The target is a DUF3225 domain-containing protein from a Verrucomicrobiota bacterium.

Target sequence: MHRKLKTVFLALVWLTAASAWPAVASSADPVWAFDSVSPDGPDERSSARQVYLLIMRQVAAWNSQDIEGFMAAYWRSPKLVYLDDGEQIFGWDQLYANYLNGFSDRSLMGYLEAQRVKVQMLEPDMAYVLLWWDMLMGRPRSKVVGTSTLVVRRLGDDWKIVASHTTSLQP

Starting binder sequence: SSSPRQLAYQPLQFKALMRGNEDKLEELYAQVENDDELSDEEKENLLEDIEEAIASVRRGKRRAAA

All structures and outcomes here come from comparing computed predictions, and none is measured.

## Step 1: L17Y and E52D

The starting binder is the first template, the design against which edits are judged. Its L17, in helix 1, packs against target G102, F103 and L108, while E52, in helix 3, lies against target R139 and near the like-charged D105. Upon L17Y and E52D, the complex is predicted to form far less readily. No reliable pose emerges. Tyrosine may be too bulky for the leucine site, but the edits are not separated.

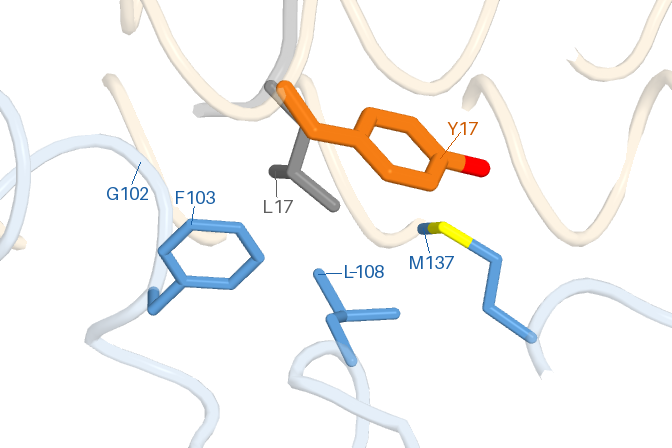
L17Y beside target G102, F103, L108 and M137, with the old side chain gray, the new one orange and target residues blue. Each close-up shows one of several predicted models, with close polar atoms joined by dashes; some don't hold up in repeat predictions, and the text doesn't count them.

## Step 2: R19T and G20H

Binder R19 forms salt bridges with target D84 and E87, and the loop residue G20 grazes target N98 and G102. When R19T and G20H are introduced, predicted binding declines sharply. The binder cannot be placed with confidence. Lost charge pairing or a loop deprived of glycine's flexibility could be responsible.

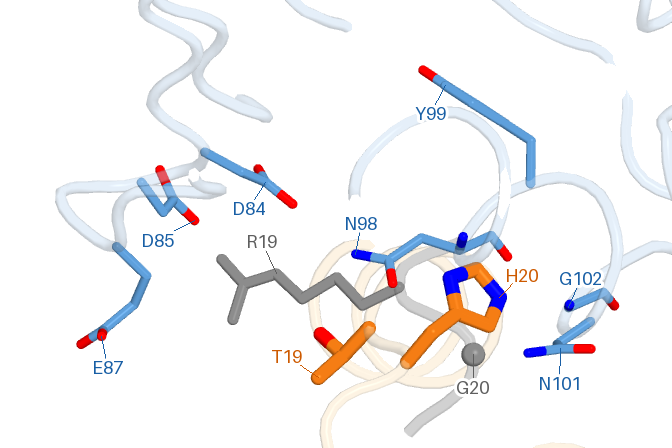
R19T and G20H near target D84, E87, N98 and G102.

## Step 3: D49W and G60L

In binder helix 3, D49 pairs with target R139 and rests on P140, while G60 lightly contacts target L100, N101 and S104. If D49W and G60L are applied, binding is expected to drop steeply. The docking becomes uncertain, perhaps because one or both larger side chains hold the helix off the target.

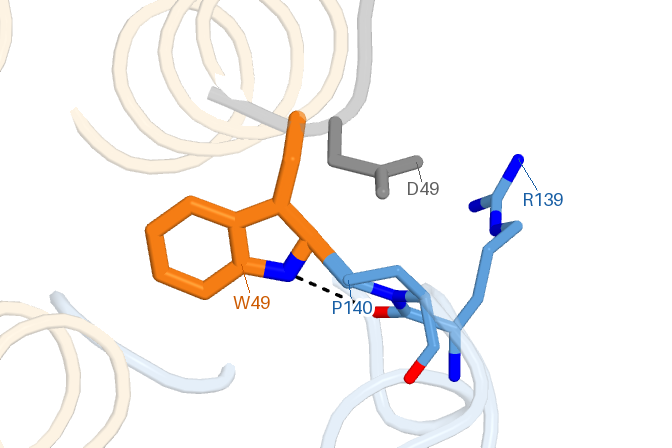
D49W beside target R139 and P140.

## Step 4: P11M

Binder P11, in helix 1, packs against target V144. Upon P11M, the modelled complex forms more readily. Methionine reaches target Q170, and probably also suits the helix better by restoring the backbone hydrogen bond that proline cannot donate. The edit enters the template.

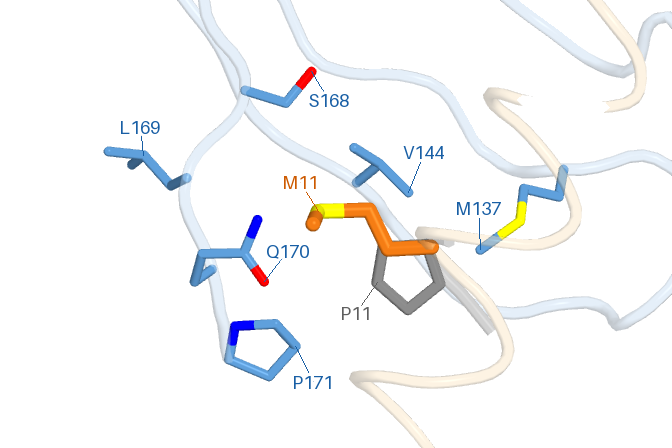
P11M among target M137, V144, S168 and Q170.

## Step 5: Q10I and M18Q

Binder Q10 touches target P140 and hydrogen-bonds to S142, while binder M18 lies on target Y99 and F103. When Q10I and M18Q are introduced, predicted binding improves.

I10 packs against target M137. Q18 keeps the aromatic contacts and adds hydrogen bonds to target Y82, D84 and Y99. Binder S2, P4 and Q6 also engage target S142, P171 and the R139 backbone, respectively, although helix 3 gives up some packing on R139 and P140. Each new side chain appears to match the polarity of its surroundings, but neither can be credited alone. Both are carried forward.

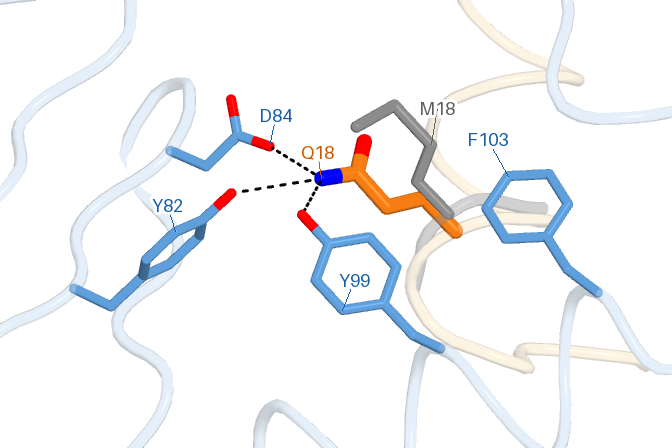
M18Q among target Y82, D84, Y99 and F103.

## Step 6: N45D and D49N

Binder N45 rests on target R139. Binder D49 packs on target G138 and R139, engaging both the charge and the backbone of the arginine. If N45D and D49N are applied, binding is expected to stay about flat. D45 moves to target P140, and N49 loses the salt bridge but keeps the packing and backbone hydrogen bond, suggesting that charge at 49 is dispensable in this pairing. The template is unchanged.

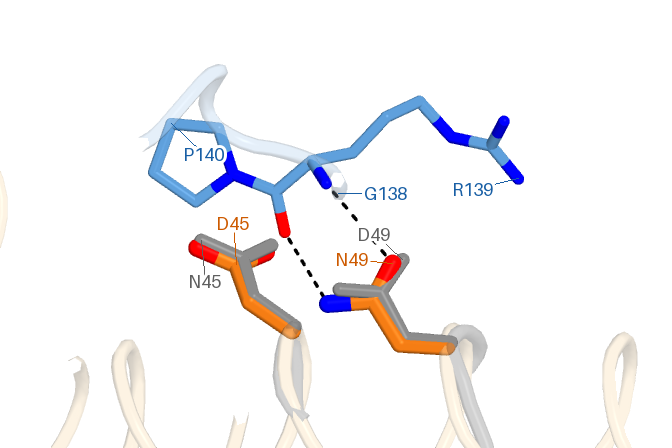
N45D and D49N beside target G138, R139 and P140.

## Step 7: Q6W

Binder Q6, early in helix 1, hydrogen-bonds to the backbone of target R139. Upon Q6W, the complex is predicted to form less readily. Tryptophan packs on target P140 and hydrogen-bonds to S142, while binder S2 loses S142 and binder P4 and L7 leave target P171. The ring may displace the binder's N-terminal end.

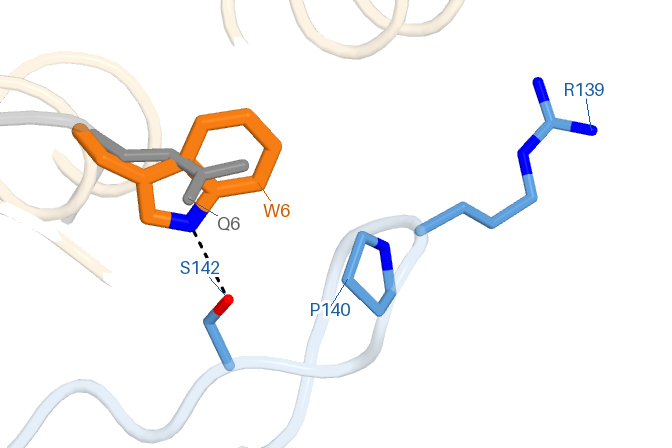
Q6W beside target R139, P140 and S142.

## Step 8: F14H and V57A

Binder F14 sits among target W62, F103, M109, M135 and M137, whereas binder V57 only brushes target N101 and G102. When F14H and V57A are introduced, predicted binding falls greatly. No dependable pose remains. The smaller, more polar histidine probably suits this hydrophobic pocket poorly, though V57A may contribute.

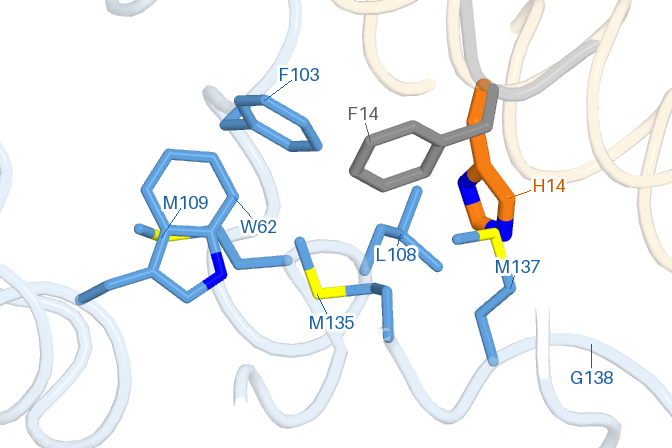
F14H, overlaid on the earlier design's pose, among target W62, F103, M109, M135 and M137.

## Step 9: A53V

Binder A53, in helix 3, makes slight contact with target L108. If A53V is applied, binding is expected to go down. Valine only skims target L108 and R139, and binder S2, P4 and Q6 lose their contacts while packing shifts elsewhere. The contacts give no clear cause, though valine's branching generally suits helices less well than alanine.

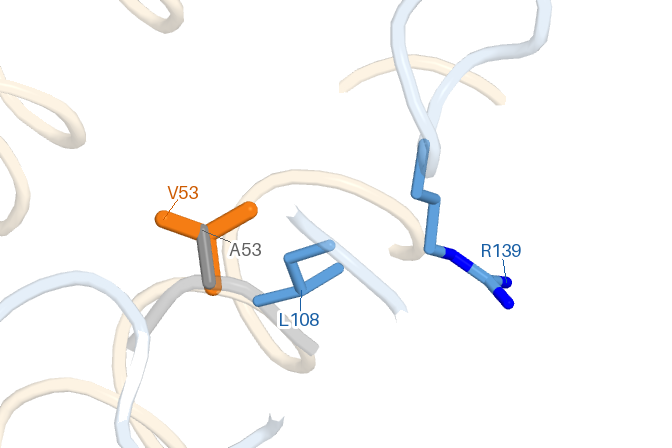
A53V near target L108 and R139.

## Step 10: K15E and N45Y

Binder K15 forms salt bridges with target D84 and D85 and a hydrogen bond with S168, while binder N45 touches target R139. Upon K15E and N45Y, the complex is predicted to form much less readily. Its arrangement is unresolved. Repulsion between glutamate and the target's aspartates is a plausible cause, but the tyrosine cannot be excluded.

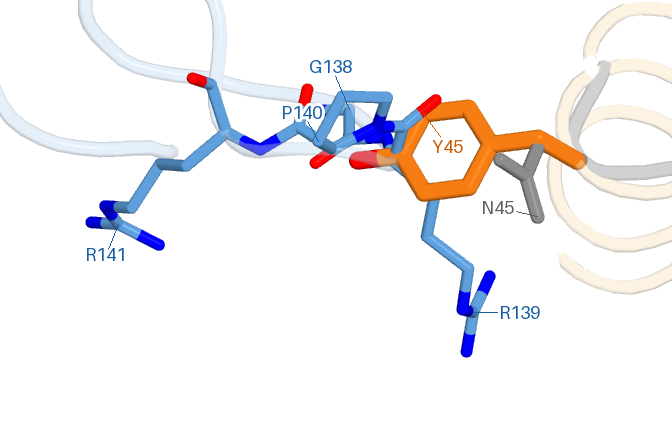
N45Y, overlaid on the earlier design's pose, near target G138, R139, P140 and R141.

## Step 11: L17F

Binder L17 still lies against target G102, F103 and L108. When L17F is introduced alone, predicted binding declines sharply. As with tyrosine in step 1, no trustworthy pose is found. Phenylalanine lacks the hydroxyl, so the rigid ring itself seems to fit poorly.

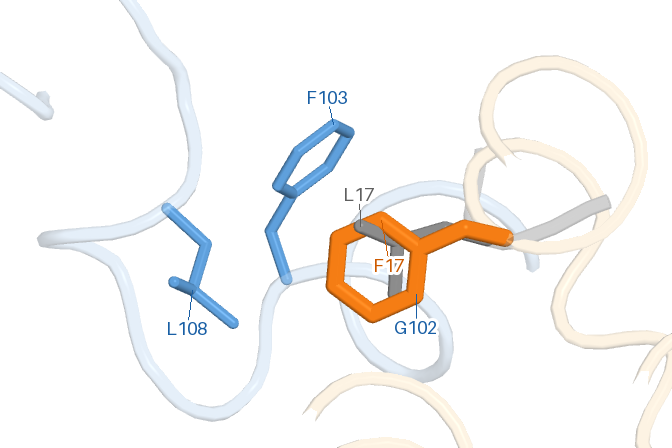
L17F beside target G102, F103 and L108.

## Step 12: F14I

Binder F14 occupies the pocket lined by target W62, F103, M109, M135 and M137. If F14I is applied, binding is expected to drop steeply. The binder has no well-defined placement. Isoleucine is also hydrophobic, so the pocket probably needs the reach and flat shape of phenylalanine.

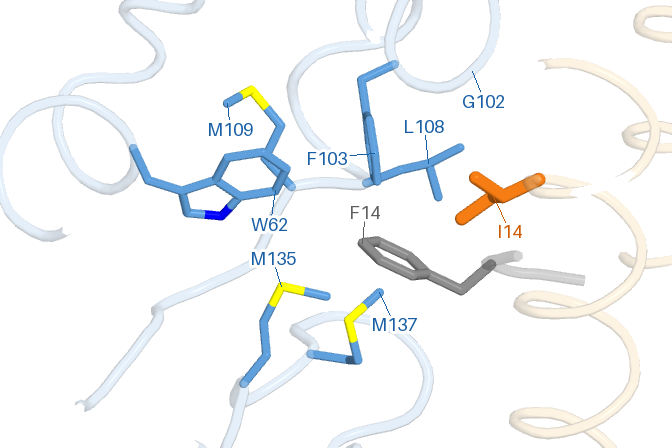
F14I among target W62, F103, M109, M135 and M137.

## Step 13: M11Y and F14I

In the template, M11 packs on target V144 and S168, a helical turn from F14 in its pocket. Upon M11Y and F14I, the modelled complex forms less readily. The loss is milder than with F14I alone, and a pose is recovered. Y11 hydrogen-bonds to target D85 and Q170, which may partly compensate, but I14 reaches only target M137 and V144.

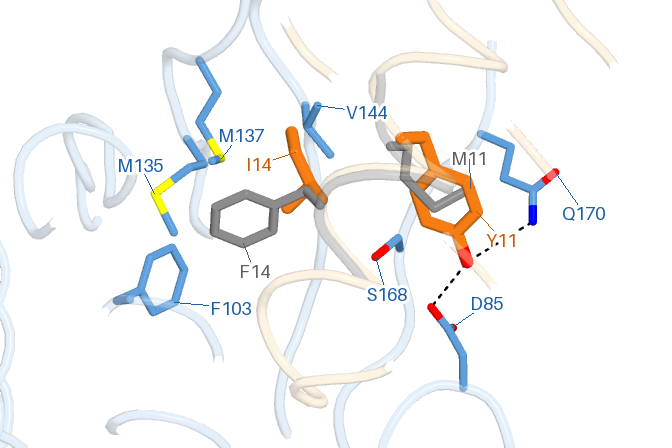
M11Y and F14I among target D85, F103, M137, V144, S168 and Q170.

## Step 14: N45L

Binder N45, in helix 3, rests against target R139. When N45L is introduced, predicted binding holds roughly steady. Leucine makes the same contact, suggesting that the amide is not needed. The template keeps N45.

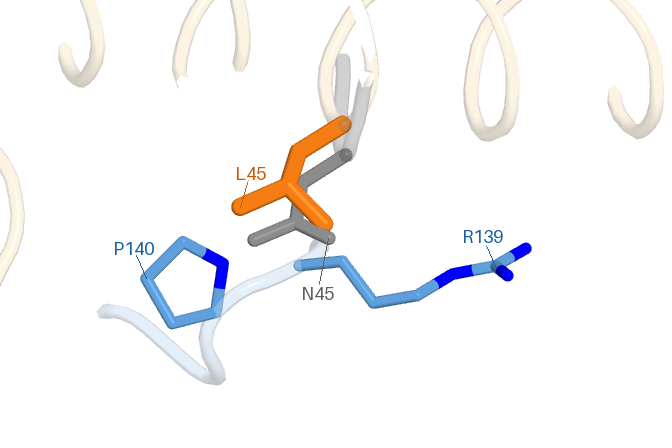
N45L beside target R139 and P140.

## Step 15: A8N and E48S

Binder A8 grazes target P171, and binder E48 forms a salt bridge with target R139. If A8N and E48S are applied, binding is expected to change little. N8 only brushes target Q170, while S48 hydrogen-bonds to R139. Binder D49 and E52 may supply enough negative charge there. Neither edit is kept.

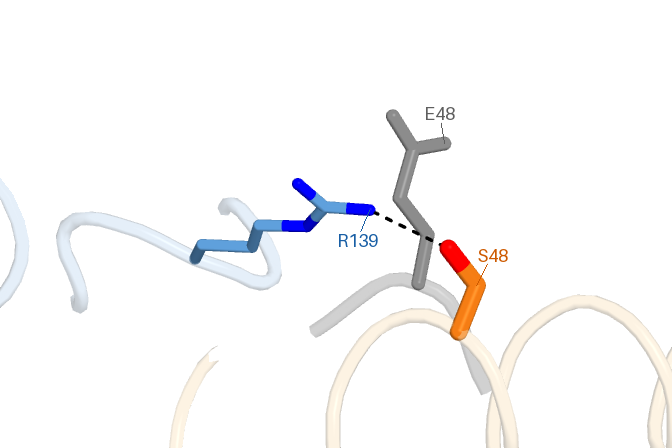
E48S beside target R139.

## Step 16: I10W

Binder I10 packs on target M137. Upon I10W, the complex is predicted to form less readily. Tryptophan leaves M137 to spread over target G138, R139, P140 and S142, and binder Q18 loses its hydrogen bond to target D84. Broad contact with this loop apparently does not replace compact hydrophobic packing.

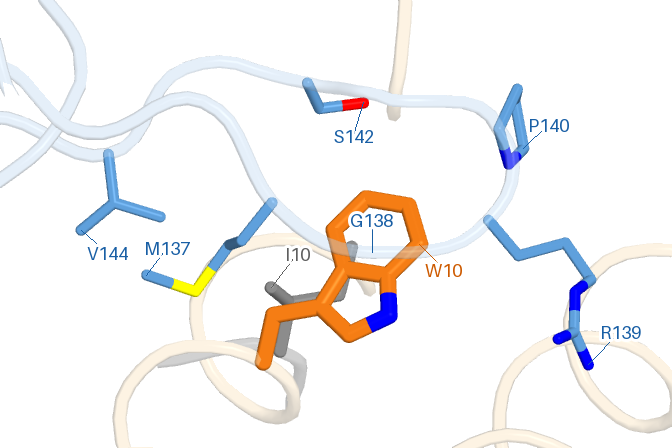
I10W among target M137, G138, R139, P140 and S142.

## Step 17: S2Y and E37D

Binder S2, at the N-terminus, hydrogen-bonds to target S142, while the binder's loop residue E37 has no lasting target contact. When S2Y and E37D are introduced, predicted binding is about the same. Y2 packs on S142 and D37 stays clear of the target. Binder P4 and Q6 lose their contacts, so these seem expendable. The template stands.

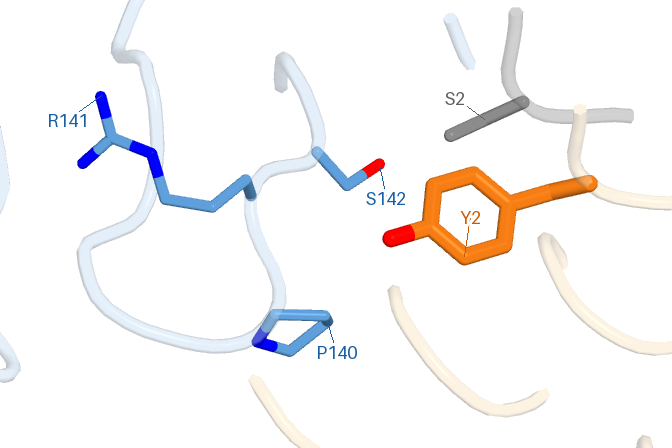
S2Y near target P140, R141 and S142.

## Step 18: I10V and G60M

Binder I10 lies on target M137, and binder G60 skims target L100, N101 and S104. If I10V and G60M are applied, binding is expected to fall greatly. V10 retains M137 and M60 packs on the residues glycine approached, but binder Q18 loses its bond to target D84 and binder E52 leaves target L108. Bulk at 60 may shift helix 3, consistent with step 3, although neither step isolates it.

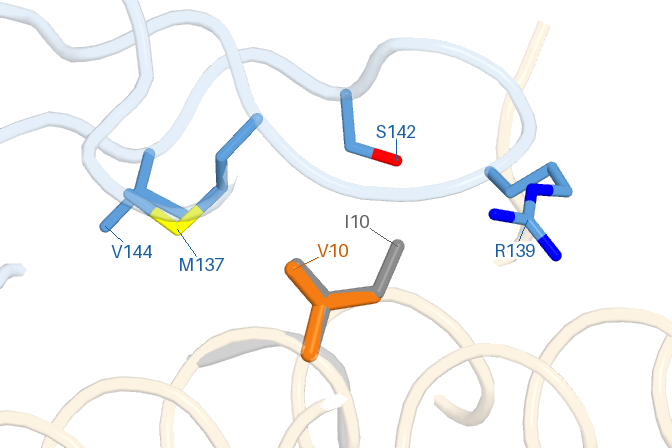
I10V near target M137, R139, S142 and V144.

## Step 19: E48V and A64Y

Binder E48 pairs with target R139, and binder A64, late in helix 3, lightly touches target N101. Upon E48V and A64Y, the modelled complex forms about as readily. V48 keeps the packing without the salt bridge, and Y64 reaches target L100. Both sites may be tolerant, or the effects may cancel. Neither edit is adopted.

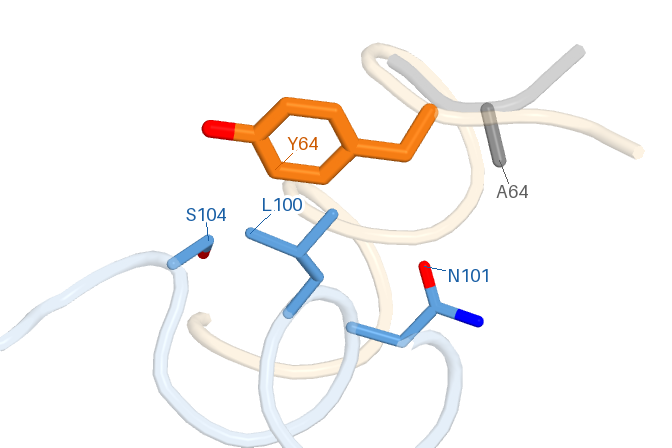
A64Y near target L100, N101 and S104.

## The final design

The best design carries Q10I, P11M and M18Q. It has a confidently modelled interface and is predicted to bind far better than the starting binder.

Final binder sequence: SSSPRQLAYIMLQFKALQRGNEDKLEELYAQVENDDELSDEEKENLLEDIEEAIASVRRGKRRAAA

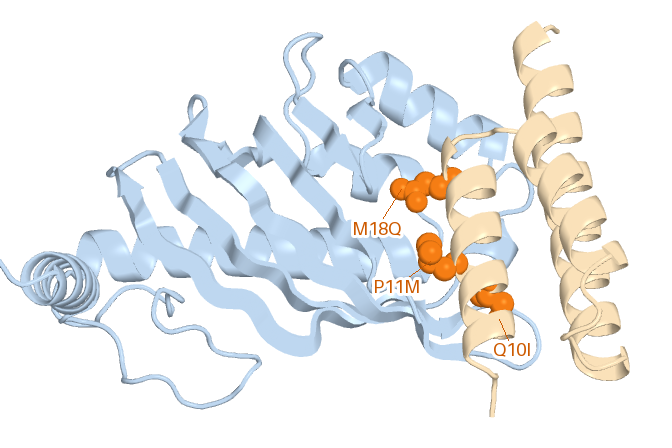
The final complex, with the target pale blue, the binder pale orange and side chains that differ from the start as orange spheres.

## What the target wants

The predictions favor a closely fitted hydrophobic face on binder helix 1: phenylalanine at 14 for the pocket around target F103, M135 and M137, and leucine at 17 against target G102, F103 and L108. They also favor methionine over proline at 11 and, as a pair, isoleucine at 10 with glutamine at 18, whose amide meets target Y82, D84 and Y99. Binder K15 and R19 complement the acidic patch of target D84, D85 and E87, though neither was changed alone.

Along helix 3, the favored design surrounds target R139 with acidic residues, and binder S56 and R59 hydrogen-bond around target S104. The charges at binder 48 and 49 each appear replaceable, and position 45 accepts leucine.

The predictions disfavor smaller side chains at binder 14, aromatic rings at 17, tryptophan at 6 or 10 and valine at 53. Less certainly, they argue against bulk at 60 and against removing the positive charge at 15 or 19.